# Editing an antibody against a molybdate transport regulator

The target is the molybdate transport system regulatory protein from Flammeovirgaceae, possibly a single domain of it.

Target sequence: MRKIKGRFWIEENGQTLLGEGRVRLLEALLECGSISASAKKLGISYRKAWRLIDELNKAAGEGVVLKSSGGKGGGGTVVTEKGTKLIKEYRELQVRFYNFLDGELANIEENLKS

Starting antibody Fv, numbered sequentially along each chain: VH: DVQLQESGPSLVKPSQTLSLTCSVTGDTKNFLYLSWIRKFPGNRLEYMGYVYLFGIATYNPSLKSRISITRDTSKNQYYLDLNSVTTEDTATYYCANQSLDYWGQGTLVTVSA VL: DIVLTQSPATLSVTPGNSVSLSCRASQSVGNNLHWYQQKSHESPRLLIKFAKKRTSGIPSRFSGSGSGTDFTLSINSVETEDFGMYFCQQWYSTQSTFGGGTKLEIK

Predicted starting complex, target first:
């Protein structure tokens, strides 16, 4: 089966704001609730996950992830309401993007038959 | 190929929460999101919404205050919760994949006193 | 909200004859218009996607045409197995919607 493949990301002033990798990090944090578990799920080191969260918060201009160091119940993370909105906007845009590409492929295939 | 199957109660009383489960089996590696659709008596179809990941869902605006669609990744199960139902929520409920080419068998839910 | 208006609501046909079912969108949906068949006691079945592309296993007597706002499902030489409901559906916008359906019945 034919499929058009593509990627997109959102930039601000020439720097990446949000792309597939950063969205997958946010989604893992929502699911797992901790940086350690999210890093394991994504196949990256704890230190790398920590750094990526800091880069994401900096790019967004305010916190999209709130981190806490370990305590009585252990360390944890919270994806803020802004973080959740960013995920939703990116994934909704992605659905529309692939729907558009699939529709254009159908047009191309139809035109090639004639 | 994937297979989808709805399950849950067939009778729900008004004001209660309607809760359904969609179980997904088969080749689920590229299963991106799951949709819920319902068919009313009189053959009208309504797209209810979809979920991509925990907490990441898009809902029909007419339902957004009452609906929750969620996922349990460990079980390949998806859930529909519809709060505060009335007799007008009586319908056959379907789950379906992203492109709507794989549908469950449907489950009739009757809302009645 | 993109409203899909299907006409006629009911279409009576003698098997062997051909029919056309109409779906009109309240705004352009490009080619993001899809057709479903639903027989009694069955789940909807995707017939045509992206206005014109027949899905696997769909007989060649089914064809789709149109773009933008006006779409047609054609059934050439209707067979007795074709009777049932037909729905159009758009997913151009974030909120997917269905048409009200056309019932195809024996004359």

Every structure and binding effect described here is a computed prediction, not a measurement.

## Round 1: VH I56V

VH I56V, in CDR-H2, leaves predicted binding about the same. Isoleucine rests against target I87 and K88, and valine, one carbon smaller, reaches both too. The spot seems to accept either branched hydrophobic side chain. The starting design remains the reference.

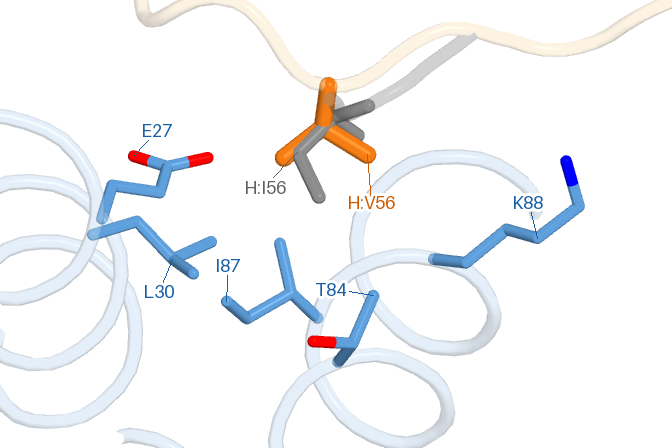
VH I56V near target I87 and K88, with the old side chain gray, the new one orange and target residues blue. Throughout, dashed lines are the polar contacts of just the one model drawn; the text follows the consensus of the predictions, so the two can differ.

## Round 2: VH F54V + VL W91S

VH F54V + VL W91S is predicted to strengthen binding. In CDR-H2, phenylalanine lay against target E31, whereas valine meets the hydrophobic L30. In CDR-L3, tryptophan only grazed target N99, while serine hydrogen-bonds to it through its own backbone. VH Y50 also gains a hydrogen bond to target E92.

Shedding bulk may let the loops settle closer, though neither replacement can take the credit alone. The pair becomes the reference.

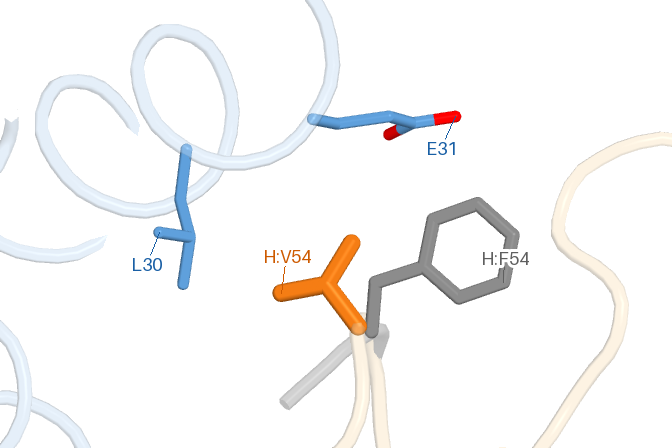
VH F54V beside target L30 and E31.

## Round 3: VH Y52F

With VH Y52F, the design scores above the reference. Without its hydroxyl, this CDR-H2 ring trades contact with target I87 for E92 and V95, while keeping R91. VH Y50 and VL T94 now also lean on target E92, although the VH A57 backbone loses its hydrogen bond to target K88.

A nonpolar ring plausibly sits better against valine and the carbon stretches of the charged side chains. VH F52 is carried forward.

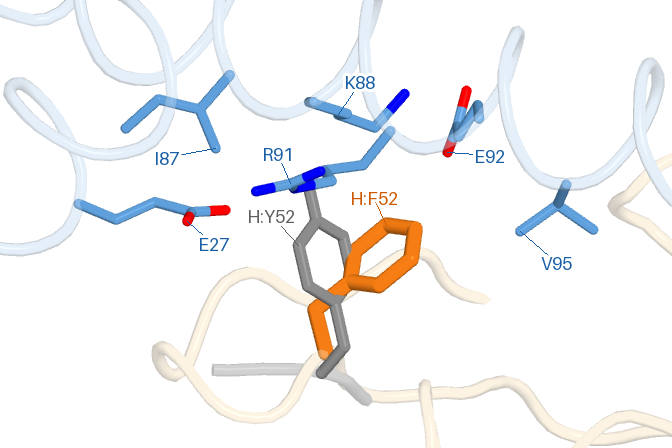
VH Y52F among target I87, R91, E92 and V95.

## Round 4: VH K29R + L32M + L53P + S99K

Predicted binding strengthens with VH K29R + L32M + L53P + S99K. None of the original residues touched the target consistently. Now the flexible VH M32, in CDR-H1, lies across target Q94, V95 and Y98. VH R29 still makes no lasting contact, VH P53 brushes target E31, and VH K99 sits near the like charge of target K3.

The methionine is the most visible gain, but its share is not isolated. All four replacements enter the reference.

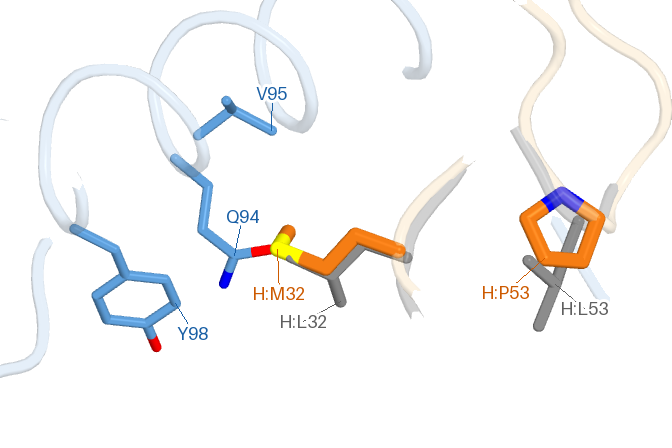
VH L32M + L53P, with target Q94, V95 and Y98.

## Round 5: VH V54F + T58P + VL F50I + S91R

VH V54F + T58P + VL F50I + S91R scores far below the reference. The antibody shifts, and VH F54 meets target R24 instead of E27, L30 and E31. Proline, which has no hydroxyl, loses the hydrogen bonds from VH T58 to target K88 and E92. VH M32 leaves target Q94 and V95, and the VH Y50 bond to target E92 breaks.

VL I50 keeps the phenylalanine's contacts with target D102, G103 and A106, and VL R91 and N32 add hydrogen bonds to target N99. Those apparently cannot offset the VH losses, and the set is dropped.

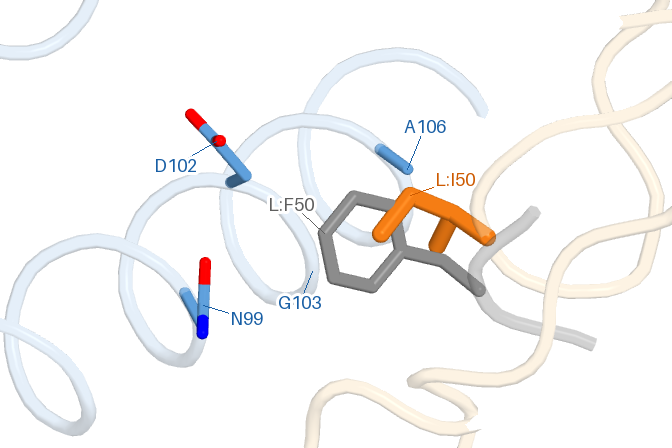
VL F50I against target D102, G103 and A106.

## Round 6: VH T58G

VH T58G scores level with the reference. Glycine gives up the hydrogen bonds to target K88 and E92 and only skims K88. Those bonds seem to add little, perhaps because water serves these charged groups equally well. Threonine stays.

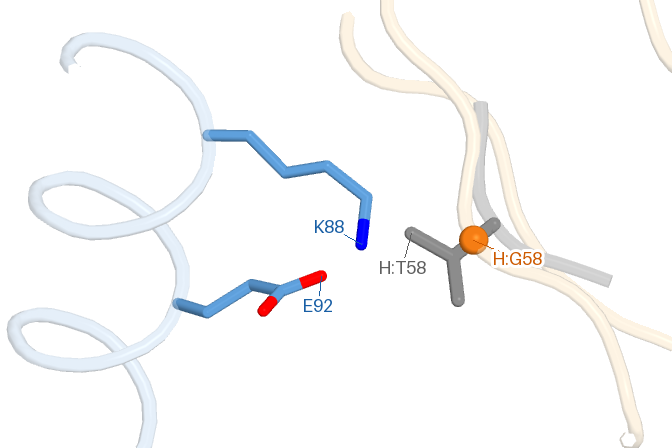
VH T58G near target K88 and E92.

## Round 7: VH K99Y

VH K99Y, in CDR-H3, is predicted to weaken binding. Tyrosine removes the positive charge near target K3 and lightly touches D102. Relieving a repulsion would normally help, so these contacts do not explain the result. The reference keeps its lysine.

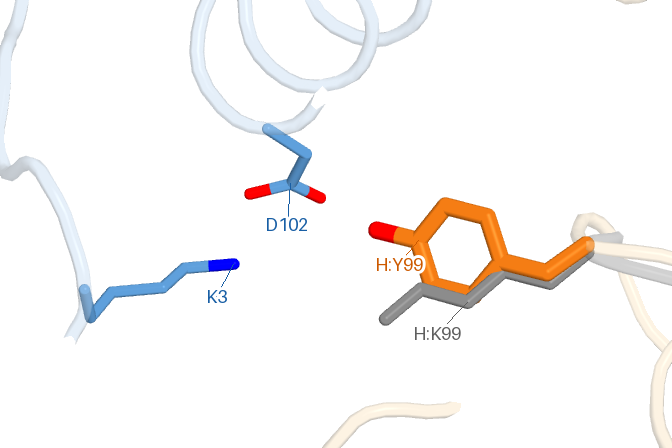
VH K99Y with target K3 and D102.

## Round 8: VL T94V

Predicted binding hardly changes with VL T94V. Exchanging a hydroxyl for a methyl in CDR-L3 keeps contact with target V95 and adds E92, while VH V54 slips off target L30. The gain and loss may cancel, and the replacement is not kept.

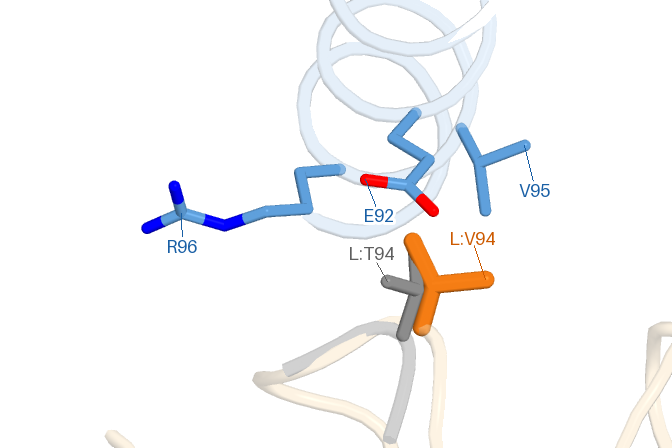
VL T94V beside target E92, V95 and R96.

## Round 9: VH F52R + T58S + VL N32K + S91N

A large drop in predicted binding follows VH F52R + T58S + VL N32K + S91N. VH R52 touches target R91 and hydrogen-bonds to its backbone, but abandons E92 and V95. VH S58 only grazes target K88 and E92. VH M32 loses target Q94 and Y98, and VH Y33 loses target V95.

VL K32 and N91 engage target N99 more closely, yet the lost packing probably matters more. The reference stands.

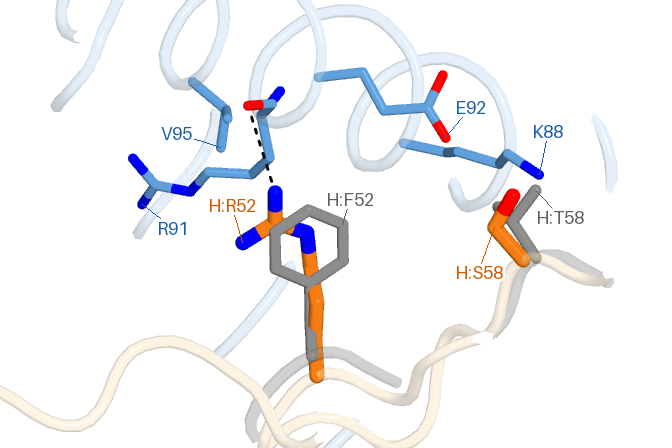
VH F52R + T58S facing target K88, R91, E92 and V95.

## Round 10: VH F52L

VH F52L scores below the reference. Leucine holds on to target R91 but no longer reaches E92 or V95. VH T58 loses its bond to target E92, while VH K99 gains a salt bridge to target D102. Hydrophobicity alone seems insufficient at VH 52, where the ring's breadth probably counts. Phenylalanine stays.

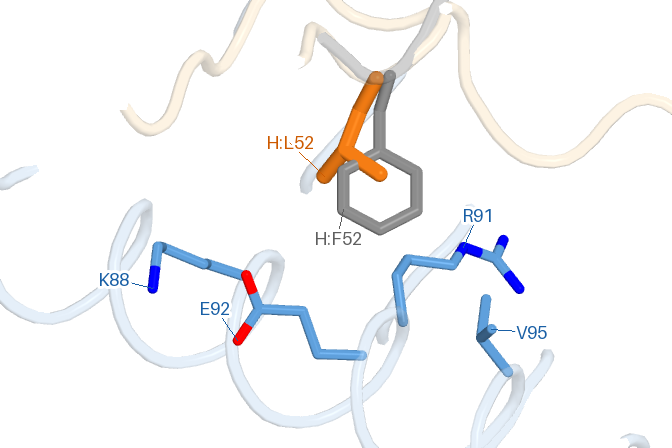
VH F52L with target R91, E92 and V95.

## Round 11: VH T58Y + K99D + VL N32D + F50Y

VH T58Y + K99D + VL N32D + F50Y is predicted to weaken binding sharply. The antibody has no reliable placement, so its new contacts are unknown. The added aspartates may be unwelcome near target D102, but no single replacement can be blamed. None is kept.

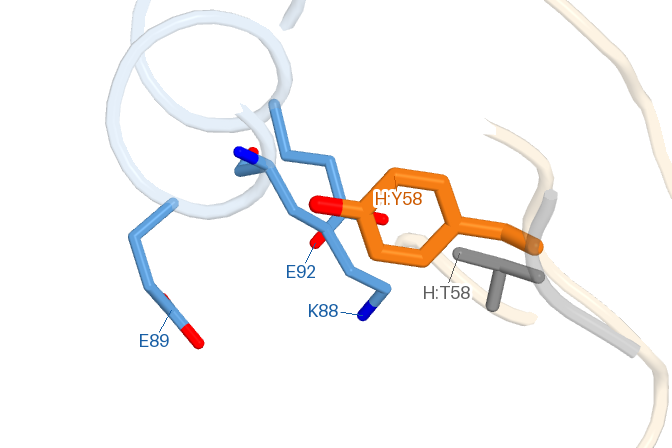
VH T58Y laid onto the reference pose, near target K88, E89 and E92.

## Round 12: VH Y50E + V54L + T58D + VL T94L

With VH Y50E + V54L + T58D + VL T94L, the design falls far below the reference. Here too the binding position is uncertain. VH Y50 and T58 both hydrogen-bonded to target E92, so acids in their place could repel it. The leucines might also crowd their neighbors. The set is discarded.

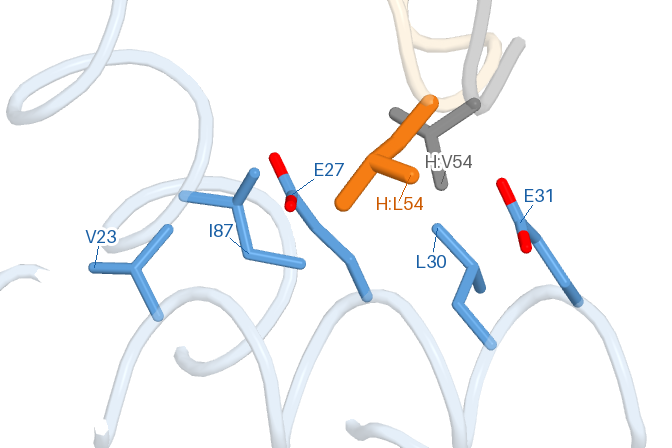
VH V54L laid onto the reference pose, near target E27, L30 and E31.

## Round 13: VH Y33I + F52R

VH Y33I + F52R greatly weakens predicted binding. In CDR-H1, isoleucine loses the tyrosine's contact with target V95. VH R52 again engages only target R91, and VH M32 comes away from target Q94, V95 and Y98.

Removing both rings appears to undo the packing around target V95, and setting one arginine against another may add to the cost. Both rings stay.

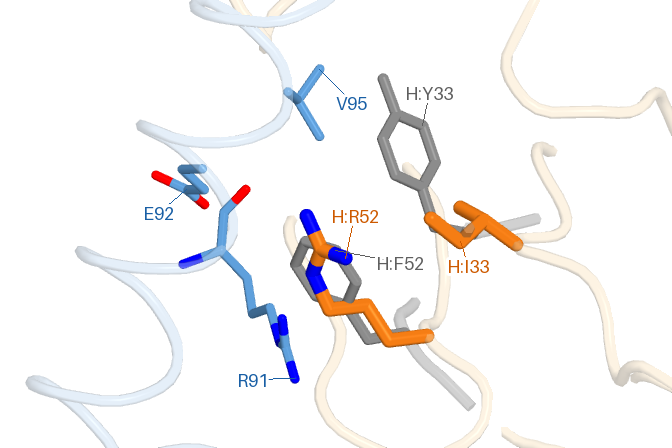
VH Y33I + F52R around target R91, E92 and V95.

## Round 14: VH Y50H + T58G + VL N32Q + T94V

VH Y50H + T58G + VL N32Q + T94V scores above the reference. VH H50 preserves the hydrogen bond to target E92 with a smaller ring, while VH G58 gives up threonine's bonds. In CDR-L1, asparagine only brushed target N99, but the longer glutamine rests on it and bonds to its backbone. VL V94 spans target E92, V95 and R96, and the VL Y92 backbone gains a bond to target R96. VH V54 loses target L30.

VH T58G and VL T94V each changed little alone, which points to the other two replacements or to the combination. This is the new reference.

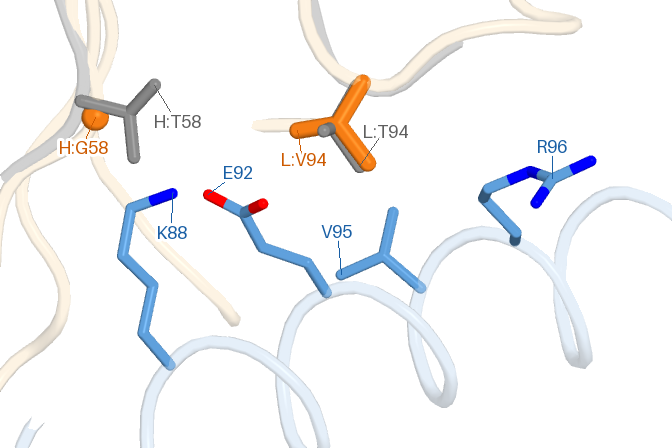
VL T94V + VH T58G with target K88, E92, V95 and R96.

## Round 15: VH G58L + VL F50L

VH G58L + VL F50L makes no clear difference to predicted binding. VH L58 settles against target K88, and in CDR-L2, VL L50 covers target D102, G103 and A106 as phenylalanine did. The VH A57 backbone bonds to target K88 and VH K99 pairs with target D102, but VL V94 loses target V95. Both edited sites seem tolerant, and the reference is unchanged.

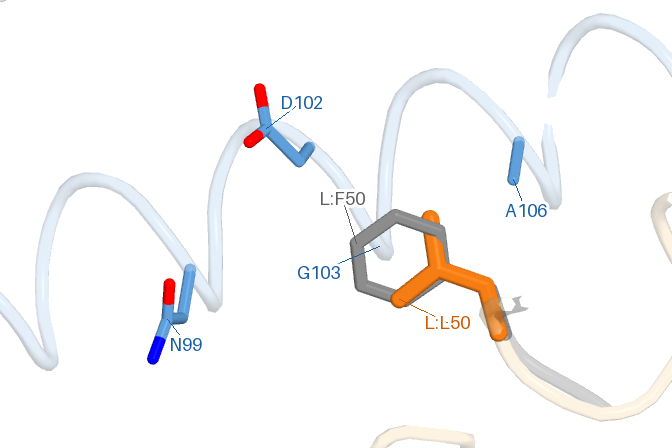
VL F50L against target D102, G103 and A106.

## Round 16: VH I56Q + Q98I

VH I56Q + Q98I is predicted to weaken binding. VH I56 nestled among target L30, T84, I87 and K88, of which glutamine keeps only T84. In CDR-H3, VH Q98 lay on target V95 and hydrogen-bonded to N99, whereas isoleucine cannot form that bond and only skims V95. VH M32 also loses its contacts.

Each site plausibly receives the wrong polarity, though their costs cannot be separated. Neither replacement is kept.

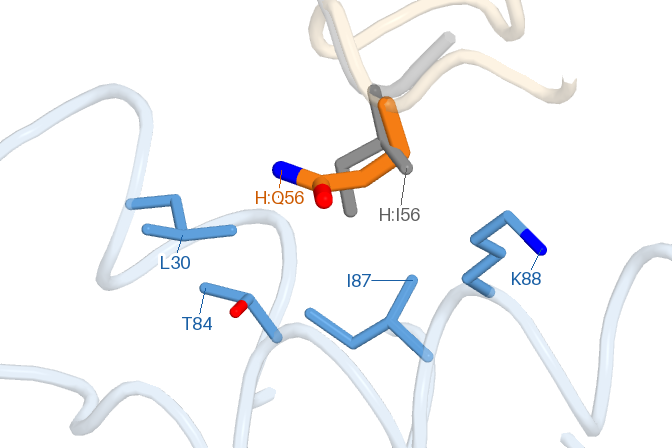
VH I56Q among target L30, T84, I87 and K88.

## Round 17: VH I56Q + G58Q + Q98N + VL Y92F

VH I56Q + G58Q + Q98N + VL Y92F scores below the reference. This time VH Q56 touches target I87 and K88 and bonds to the T84 backbone, but leaves L30. VH Q58 adds little, and VH N98, perhaps too short, loses target V95 and N99. The bonds from VL Y92 to target R96 and from VH H50 to target E92 also disappear.

VH V54 regains target L30 and VH K99 pairs with target D102, apparently without making up the difference. The set is dropped.

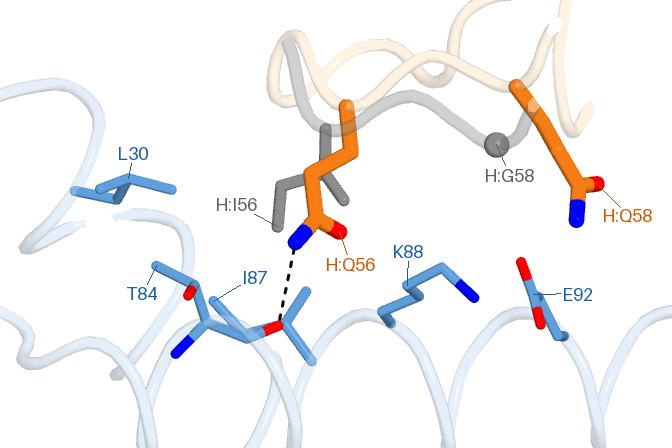
VH I56Q + G58Q with target L30, T84, I87, K88 and E92.

## What this target wants

The best design is the round 14 reference, which scores far above the start and has a confidently predicted interface.

Final sequence: VH: DVQLQESGPSLVKPSQTLSLTCSVTGDTRNFMYLSWIRKFPGNRLEYMGHVFPVGIAGYNPSLKSRISITRDTSKNQYYLDLNSVTTEDTATYYCANQKLDYWGQGTLVTVSA VL: DIVLTQSPATLSVTPGNSVSLSCRASQSVGNQLHWYQQKSHESPRLLIKFAKKRTSGIPSRFSGSGSGTDFTLSINSVETEDFGMYFCQQSYSVQSTFGGGTKLEIK

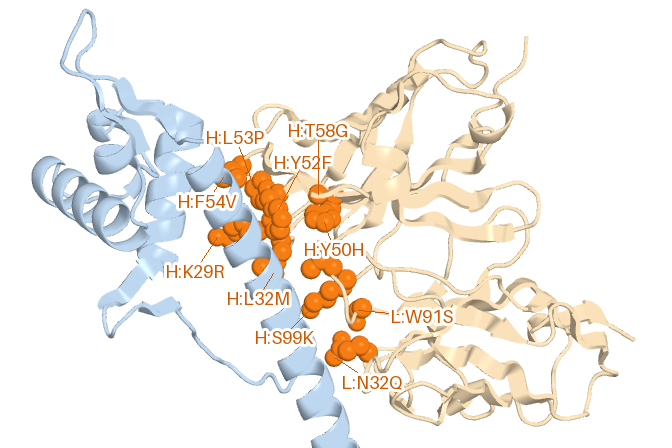
The final complex, with the target pale blue, the antibody pale orange and side chains that differ from the start as orange spheres.

The predictions favor close packing on the target helix around R91, V95 and Y98. Phenylalanine is the best residue tried at VH 52, supported by a flexible methionine at VH 32 and tyrosine at VH 33. Nearby, they favor small or branched hydrophobic side chains: valine at VH 54, against target E27 and E31, and isoleucine or valine at VH 56, against target I87 and K88.

Polar contacts in the best model come from VH H50 to target E92, from VH Q98 and VL Q32 to target N99, and from the backbones of VL S91 and Y92 to target N99 and R96. VL N31 bonds to target G103 and N107, and VL K53 pairs with target E109, though neither was varied. Lysine is preferred to tyrosine at VH 99. VL 50 seems to accept phenylalanine or leucine, VL 94 threonine or valine, and VH 58 threonine, glycine or leucine.

The predictions argue against giving up the ring at VH 52. On the weaker evidence of combined replacements, they also disfavor acids near target E92 or D102, and glutamine at VH 56 together with the loss of VH Q98. New hydrogen bonds do not rescue the designs that lose their packing around target V95.